# A nanobody against a bacterial PqqD family protein

The target was a bacterial PqqD family protein: MSSPSTPAGRPSAPGKRYVARSKQVAARRLGDEVMIMVGSEATVYTLNEVAAAIWEEADGVTPLDEIVQQRICREFDVAPAAALEDALALVEELAGHGVLIVSDTPIAQNNPPAAPEKEPG

The starting nanobody, numbered sequentially along its chain, was: DVQLVESGGGSVQAGGSLRLSCAASGKTAYLFAMGWFRQAPGKEREGVAAGRVSGRSTYYADSVKGRFTVSLDNAENTVYLQMNSLKPEDTALYYCAAQRSFGLGLLPPSDYDYWGQGTQVTVSS

Predicted starting complex, target first:
């Protein structure tokens, strides 16, 4: 490692976390929430307004800390440091369910799936 | 389709301890967070402590930090609240609550979908 910039001083480099929507799901917005169906299983997850905003901004190339700072903290009256820690927990949970993909490097999204279907509720 | 049943409330002198339990039943596989709320007479319901079912984070009201501990038993779908160093101002009806929608922030009551009936905690001087 030519420069582990701050292994001790920056172990929480959340801005180096990237999130993308899984290609293995179908999504439907119902009001302020998003419902996500994963793969061939009859498993449905619901994202509230705040989690839905993260999911909608998950393009694979915008760092998670930027999504939180510019979208979540501005819209939802949440303190930035607390919001980022909570968002990390959230995206790891959703990745564990196959809803998101999380990476320490940008995620290639050639011809990404269509934006979430926006059906009237 | 989720039922929450609290237990463990009661009366105790200031400085004492109580442990509340809340068992969840029904379609619990969809729950993302569980927590404890309280309401004293004439006051609004307020968040006390909550945790993600994943175990990745817990949250506490400032008034209880260091005195209360929330924990979850995934195998039993049960959330606990260990309350130490109790004060008369902790007197309230304590509610268990759960969220089914994934989100941020764990203490606003408006984010919770399922509620128990409450268990009374009374702390005397």

Nothing was measured: all structures and all effects on binding were predicted by a model.

## Trial 1: F102I

In the binder's CDR3 loop, F102 lay against target Y45, L47, L90, L94 and H97, while its backbone hydrogen-bonded to those of T46 and N48. The predicted verdict on F102I was greatly reduced binding, and the starting design remained the parent sequence. The variant could not be placed reliably on the target. Perhaps the smaller isoleucine covered too little nonpolar surface to anchor this version of the loop.

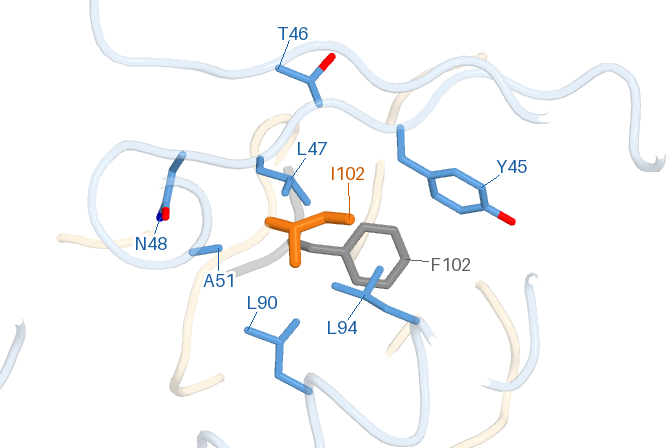
F102I near target Y45, L47, L90 and L94, with the old side chain in gray, the new one in orange and target residues in blue. Throughout, dashed lines are the polar contacts of just the one model drawn; the text follows the consensus of the predictions, so the two can differ.

## Trial 2: D111E

D111, further along CDR3, had no consistent contact with the target. The expected effect of D111E on affinity was detrimental, and the swap was dropped. The longer glutamate did form a hydrogen bond with target N48, so the contacts did not explain the loss.

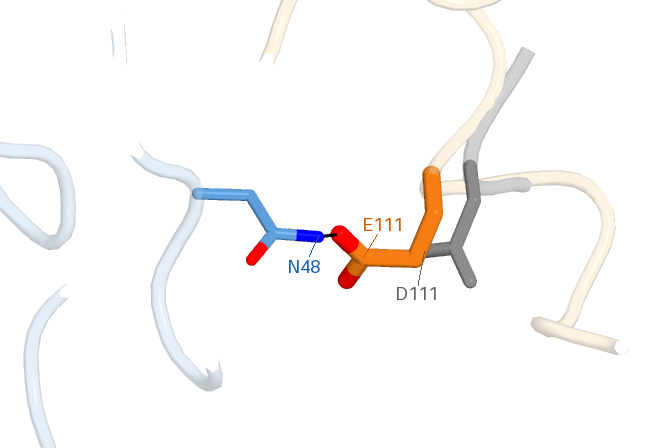
D111E beside target N48.

## Trial 3: F102I/G105L

This trial paired the swap of F102, on the nonpolar patch around target L47, with one at CDR3 G105, whose backbone hydrogen-bonded to target D86. With F102I/G105L applied, predicted binding was enhanced, and the variant became the parent sequence.

I102 kept the backbone pairing and touched target Y45, L47 and L94, while L105 kept the bond to D86. Binder P108 and D111 gained contacts with target F76 and N48, respectively, although CDR2 lost some packing against target A89 and E93. Since F102I alone had fared badly, G105L made the difference in this background. Leucine allows fewer backbone conformations than glycine and may have steadied the loop.

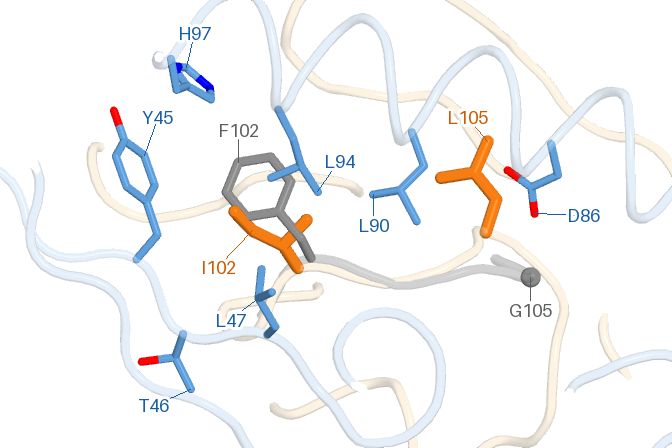
F102I/G105L with target Y45, L47, D86, L90, L94 and H97.

## Trial 4: I102S/L107F

Within CDR3, I102 rested on target Y45, L47 and L94, and L107 on target V78. Modelled binding deteriorated sharply after I102S/L107F, and neither swap was kept. Serine preserved the backbone hydrogen bonds but none of the packing, and F107 found no lasting partner. The loss of nonpolar contact was the likely cause, though the share of each swap could not be separated.

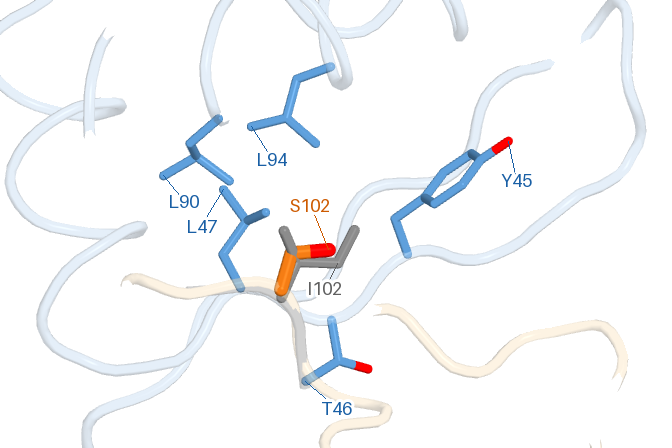
The I102S swap among target Y45, T46, L47, L90 and L94.

## Trial 5: G103V

G103 of CDR3 only grazed target N48, A51 and L90. Weaker binding was computed for G103V, so glycine stayed. Valine leaned on target N48, and binder R56 and I102 picked up target E92 and L90, respectively, but binder P108 lost target F76. A branched residue here may have shifted the loop at a cost the added contacts did not repay.

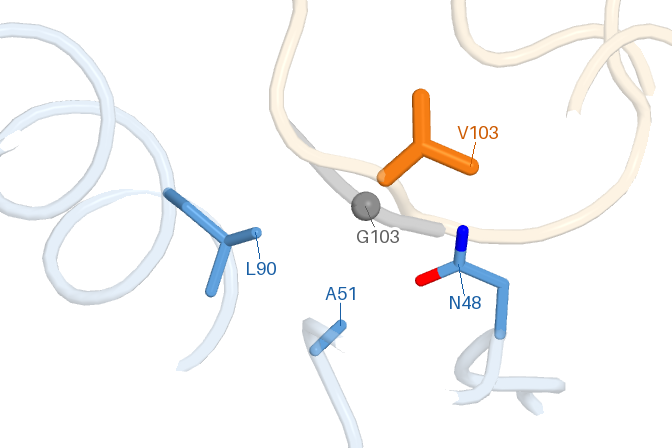
G103V with target N48, A51 and L90.

## Trial 6: G103Y/L105G

Tyrosine replaced binder G103, close to target N48, A51 and L90, while L105, backbone-bonded to target D86, reverted to glycine. What G103Y/L105G did was to lower predicted affinity greatly, and the pair was discarded. No dependable bound arrangement emerged. Crowding by the ring and renewed flexibility at 105 were both plausible causes.

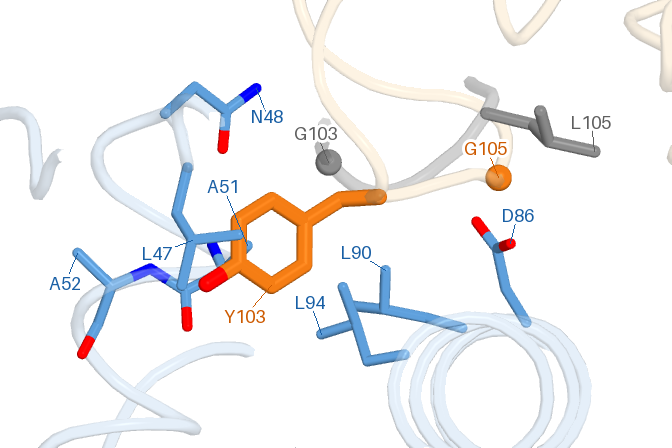
G103Y/L105G laid onto the parent's pose, near target L47, N48, A51, D86 and L90.

## Trial 7: S57Y

S57 in CDR2 made only glancing contact with target A89. The computed verdict on S57Y was essentially unchanged binding, and the parent sequence was retained. Tyrosine spread over target E85, D86 and A89, while binder F32 lost its contact with target Y45. These changes may have cancelled, or the newly covered, largely acidic surface may have offered a ring little.

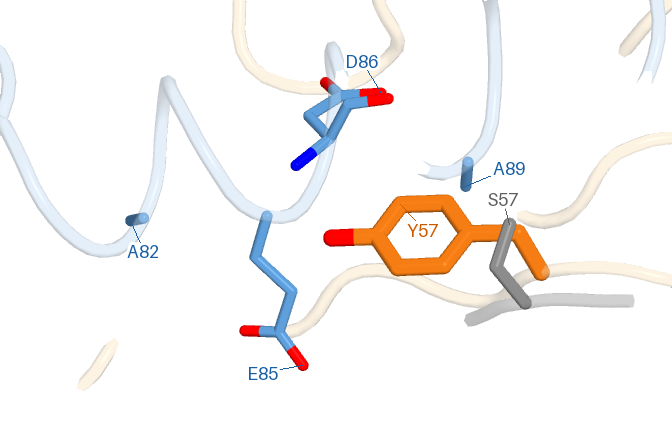
S57Y beside target A82, E85, D86 and A89.

## Trial 8: L105E

Binder L105 engaged target D86 through a backbone hydrogen bond. The predicted effect of L105E on affinity was strongly detrimental, and leucine was kept. The variant had no well-defined position on the target. A carboxylate so near target D86 would probably have been repelled, disturbing the backbone bond as well.

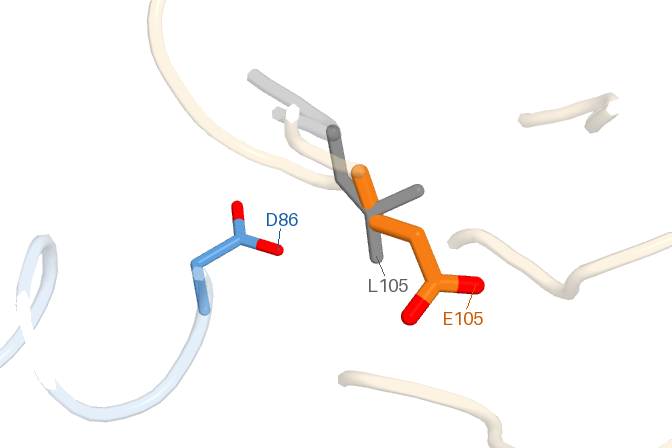
L105E next to target D86.

## Trial 9: R52Q

R52 in CDR2 formed salt bridges with D86 and E93 on a target helix and lay against L90 between them. With R52Q applied, binding was expected to be reduced, so arginine remained. Glutamine merely touched target E93. Binder S54 also lost its hydrogen bond to that residue, and binder F32 its contact with target Y45. A shorter, neutral side chain apparently could not replace a positive charge spanning two acids.

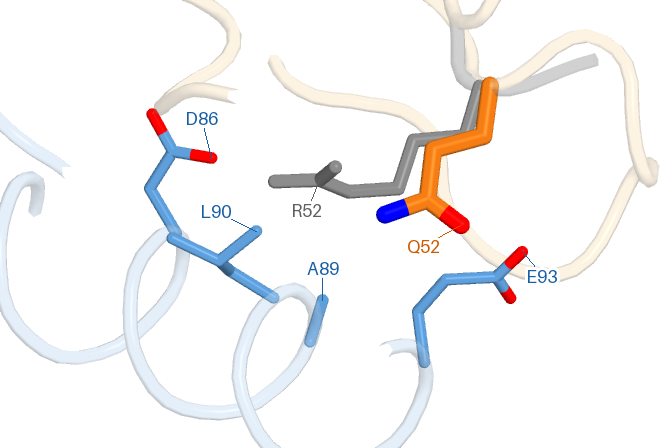
R52Q facing target D86, A89, L90 and E93.

## Trial 10: I102T

Binder I102, in contact with target Y45, L47 and L94, was exchanged for threonine, which is similarly branched but smaller and polar. Predicted binding deteriorated markedly after I102T, and the swap was rejected. Threonine held the backbone pairing and touched target L47 and L90, but not Y45 or L94. Binder F32 also left target Y45. As with serine, the backbone bonds seemed insufficient without a substantial nonpolar side chain.

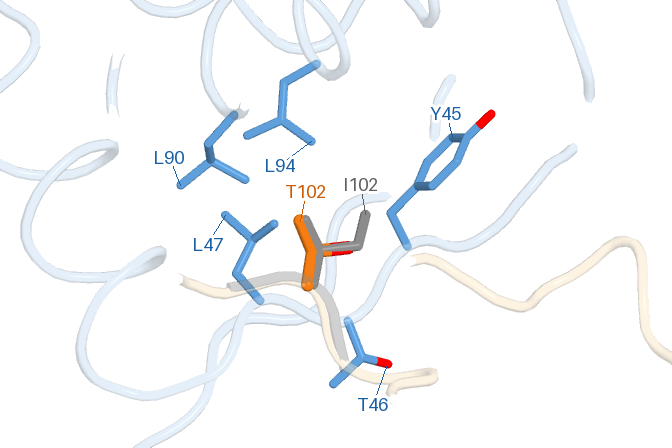
I102T among target Y45, T46, L47, L90 and L94.

## Trial 11: I102F/G103M

Phenylalanine returned in place of I102, on target Y45, L47 and L94, and methionine replaced G103, which skimmed target N48, A51 and L90. Weaker binding was computed for I102F/G103M, and the parent sequence stood.

F102 additionally reached target L90, E93 and H97, but methionine engaged no more than glycine had, and binder D111 lost its bond to target N48. The result fitted a preference for glycine at 103, although a cost from phenylalanine could not be excluded.

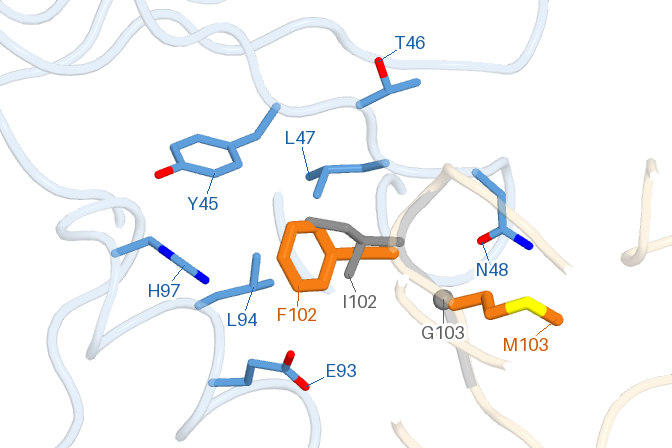
I102F/G103M with target Y45, L47, N48, E93, L94 and H97.

## Trial 12: L104Q

L104 of CDR3 sat among target V50, I72, D86, A87 and L90. What L104Q did in the model was to lower affinity steeply, and it was not carried forward. Glutamine retained only target V50 and D86, and binder P108 lost target F76. A new salt bridge from binder R56 to target E93 did not compensate. This mostly hydrophobic pocket probably could not repay an amide for giving up its water.

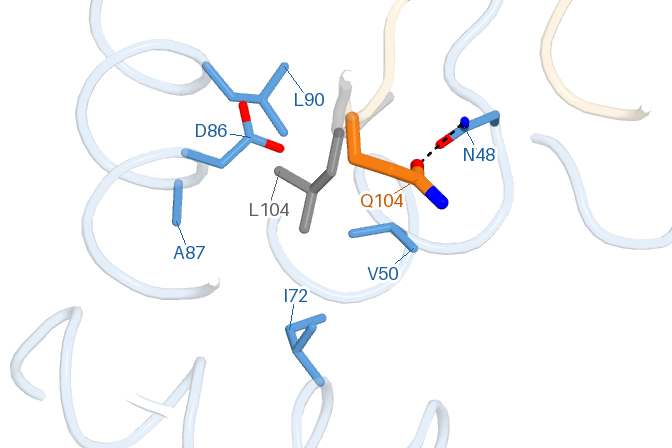
L104Q amid target V50, I72, D86, A87 and L90.

## Trial 13: D111N

In the parent sequence, D111 hydrogen-bonded to target N48. The predicted verdict on D111N was binding of about the same strength, and aspartate stayed. Asparagine also bonded to target N48, which suggested that this contact did not need a negative charge.

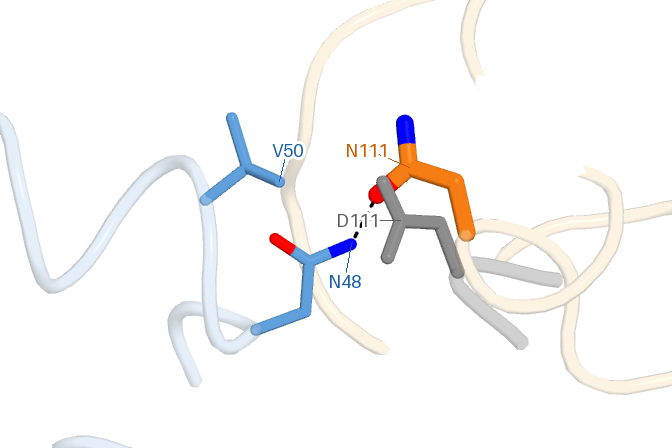
D111N near target N48 and V50.

## Trial 14: L106I

L106 in CDR3 only brushed target D86. The expected effect of L106I on affinity was beneficial, and the swap entered the parent sequence.

Isoleucine settled against target V78, A82, A83 and D86, and its backbone hydrogen-bonded to D86. Binder R56 also gained contacts with target A89 and E92. Because the two side chains are isomers, shape was the likely explanation: branching nearer the backbone appeared to fit this surface better.

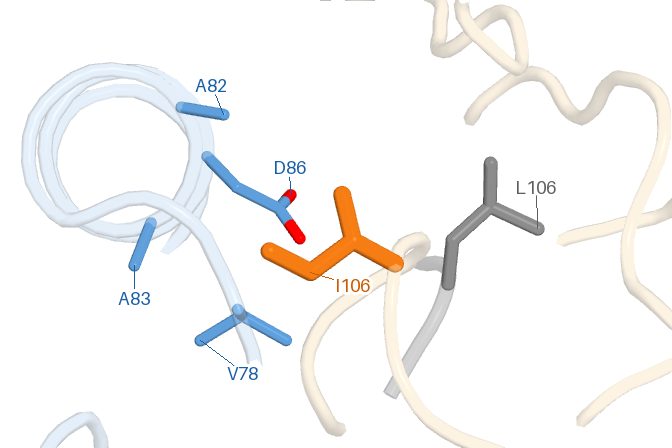
L106I with target V78, A82, A83 and D86.

## Trial 15: F32Y/D111E

F32 in CDR1 lay against target Y45, and binder D111 hydrogen-bonded to target N48. Modelled binding improved after F32Y/D111E, and both swaps were carried forward.

Y32 made only marginal contact with target L90 and E93, as did E111 with target N48 and V50, so the contacts gave no clear reason for the gain. D111E alone had been unfavorable in the starting design, which hinted at a role for tyrosine, but the loop had since changed and this trial isolated neither swap.

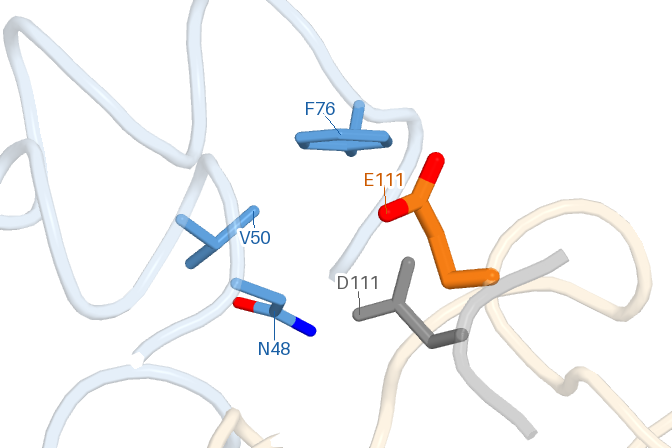
The D111E swap near target N48, V50 and F76.

## Trial 16: I102V/G103W

Valine shortened binder I102, which rested on target Y45, L47 and L94, while tryptophan replaced G103, in faint contact with target N48, A51 and L90. Much weaker binding was computed for I102V/G103W, and the pair was set aside. The model found no reliable way to seat the variant. Bulk at 103 was again a plausible cause, possibly compounded by reduced packing at 102.

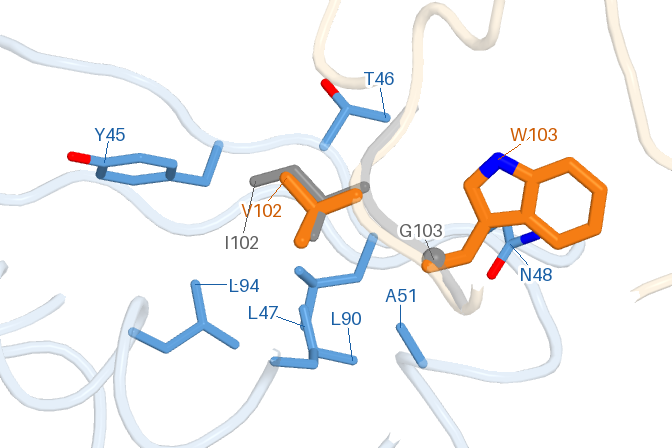
I102V/G103W among target Y45, L47, N48, A51, L90 and L94.

## Trial 17: Q99L

Q99, near the start of CDR3, had no persistent contact with the target. What Q99L did was to raise predicted affinity, and the variant became the parent sequence.

Leucine itself scarcely reached target N48. However, binder Y32 now lay against target E93 and hydrogen-bonded to it, and binder I102 added packing against target T46. The benefit was probably indirect, with leucine helping to position nearby binder residues.

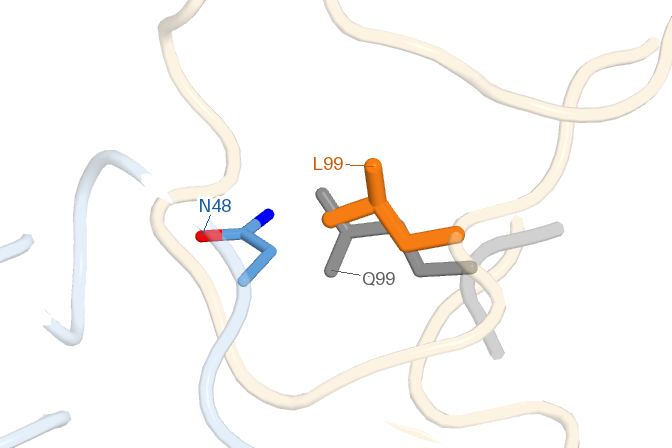
Q99L near target N48.

## Trial 18: Y32F

Binder Y32 touched target E93 and formed a hydrogen bond with it, and the swap removed only its hydroxyl group. With Y32F applied, predicted binding was greatly reduced, so tyrosine was kept. Phenylalanine lost the bond and was left only just in reach of target E93. This single swap pointed to the hydroxyl as an important contributor, at least with L99 present in the binder.

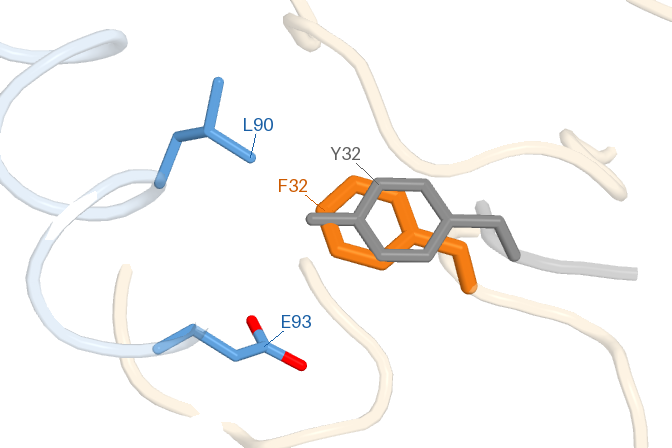
Y32F beside target L90 and E93.

## The resulting design: F32Y/Q99L/F102I/G105L/L106I/D111E

The best design came from trial 17 and was predicted to bind far better than the starting nanobody: DVQLVESGGGSVQAGGSLRLSCAASGKTAYLYAMGWFRQAPGKEREGVAAGRVSGRSTYYADSVKGRFTVSLDNAENTVYLQMNSLKPEDTALYYCAALRSIGLLILPPSEYDYWGQGTQVTVSS

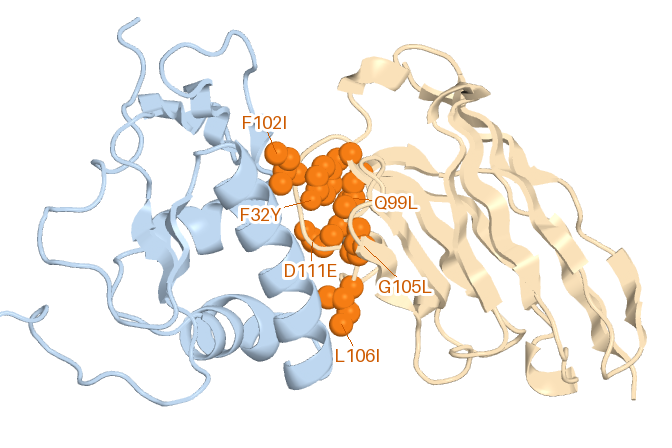
The whole final complex, with the target in pale blue, the binder in pale orange and the side chains that differ from the start as orange spheres.

## What the target asked of a binder

The predictions favored a CDR3 that combined backbone hydrogen bonds with well-fitted nonpolar side chains. Binder position 102 paired with the backbone of target T46 and N48 and needed a sizeable hydrophobic group against Y45, L47 and L94. Isoleucine served there, but only alongside leucine at 105. Binder L104 suited the pocket lined by target V50, I54, I72, A87 and L90, and isoleucine at 106 suited the surface formed by target V78, A82 and A83.

Around this core, the predictions favored partners for the target's acids. Binder R52 bridged target D86 and E93, the binder backbone at 105 and 106 bonded to D86, and tyrosine at 32 bonded to E93, apparently helped by leucine at 99. Binder R100 and S101 engaged target E33, though neither was varied. Tyrosine at 57 added no evident benefit, and position 111 showed no consistent preference.

The changes to avoid, by these predictions, were polar side chains at binder positions 102 and 104, an acid at 105, and removal of the charge at 52 or the hydroxyl at 32. Glycine was best left at 103, since every variant with a larger residue there was predicted to bind more weakly.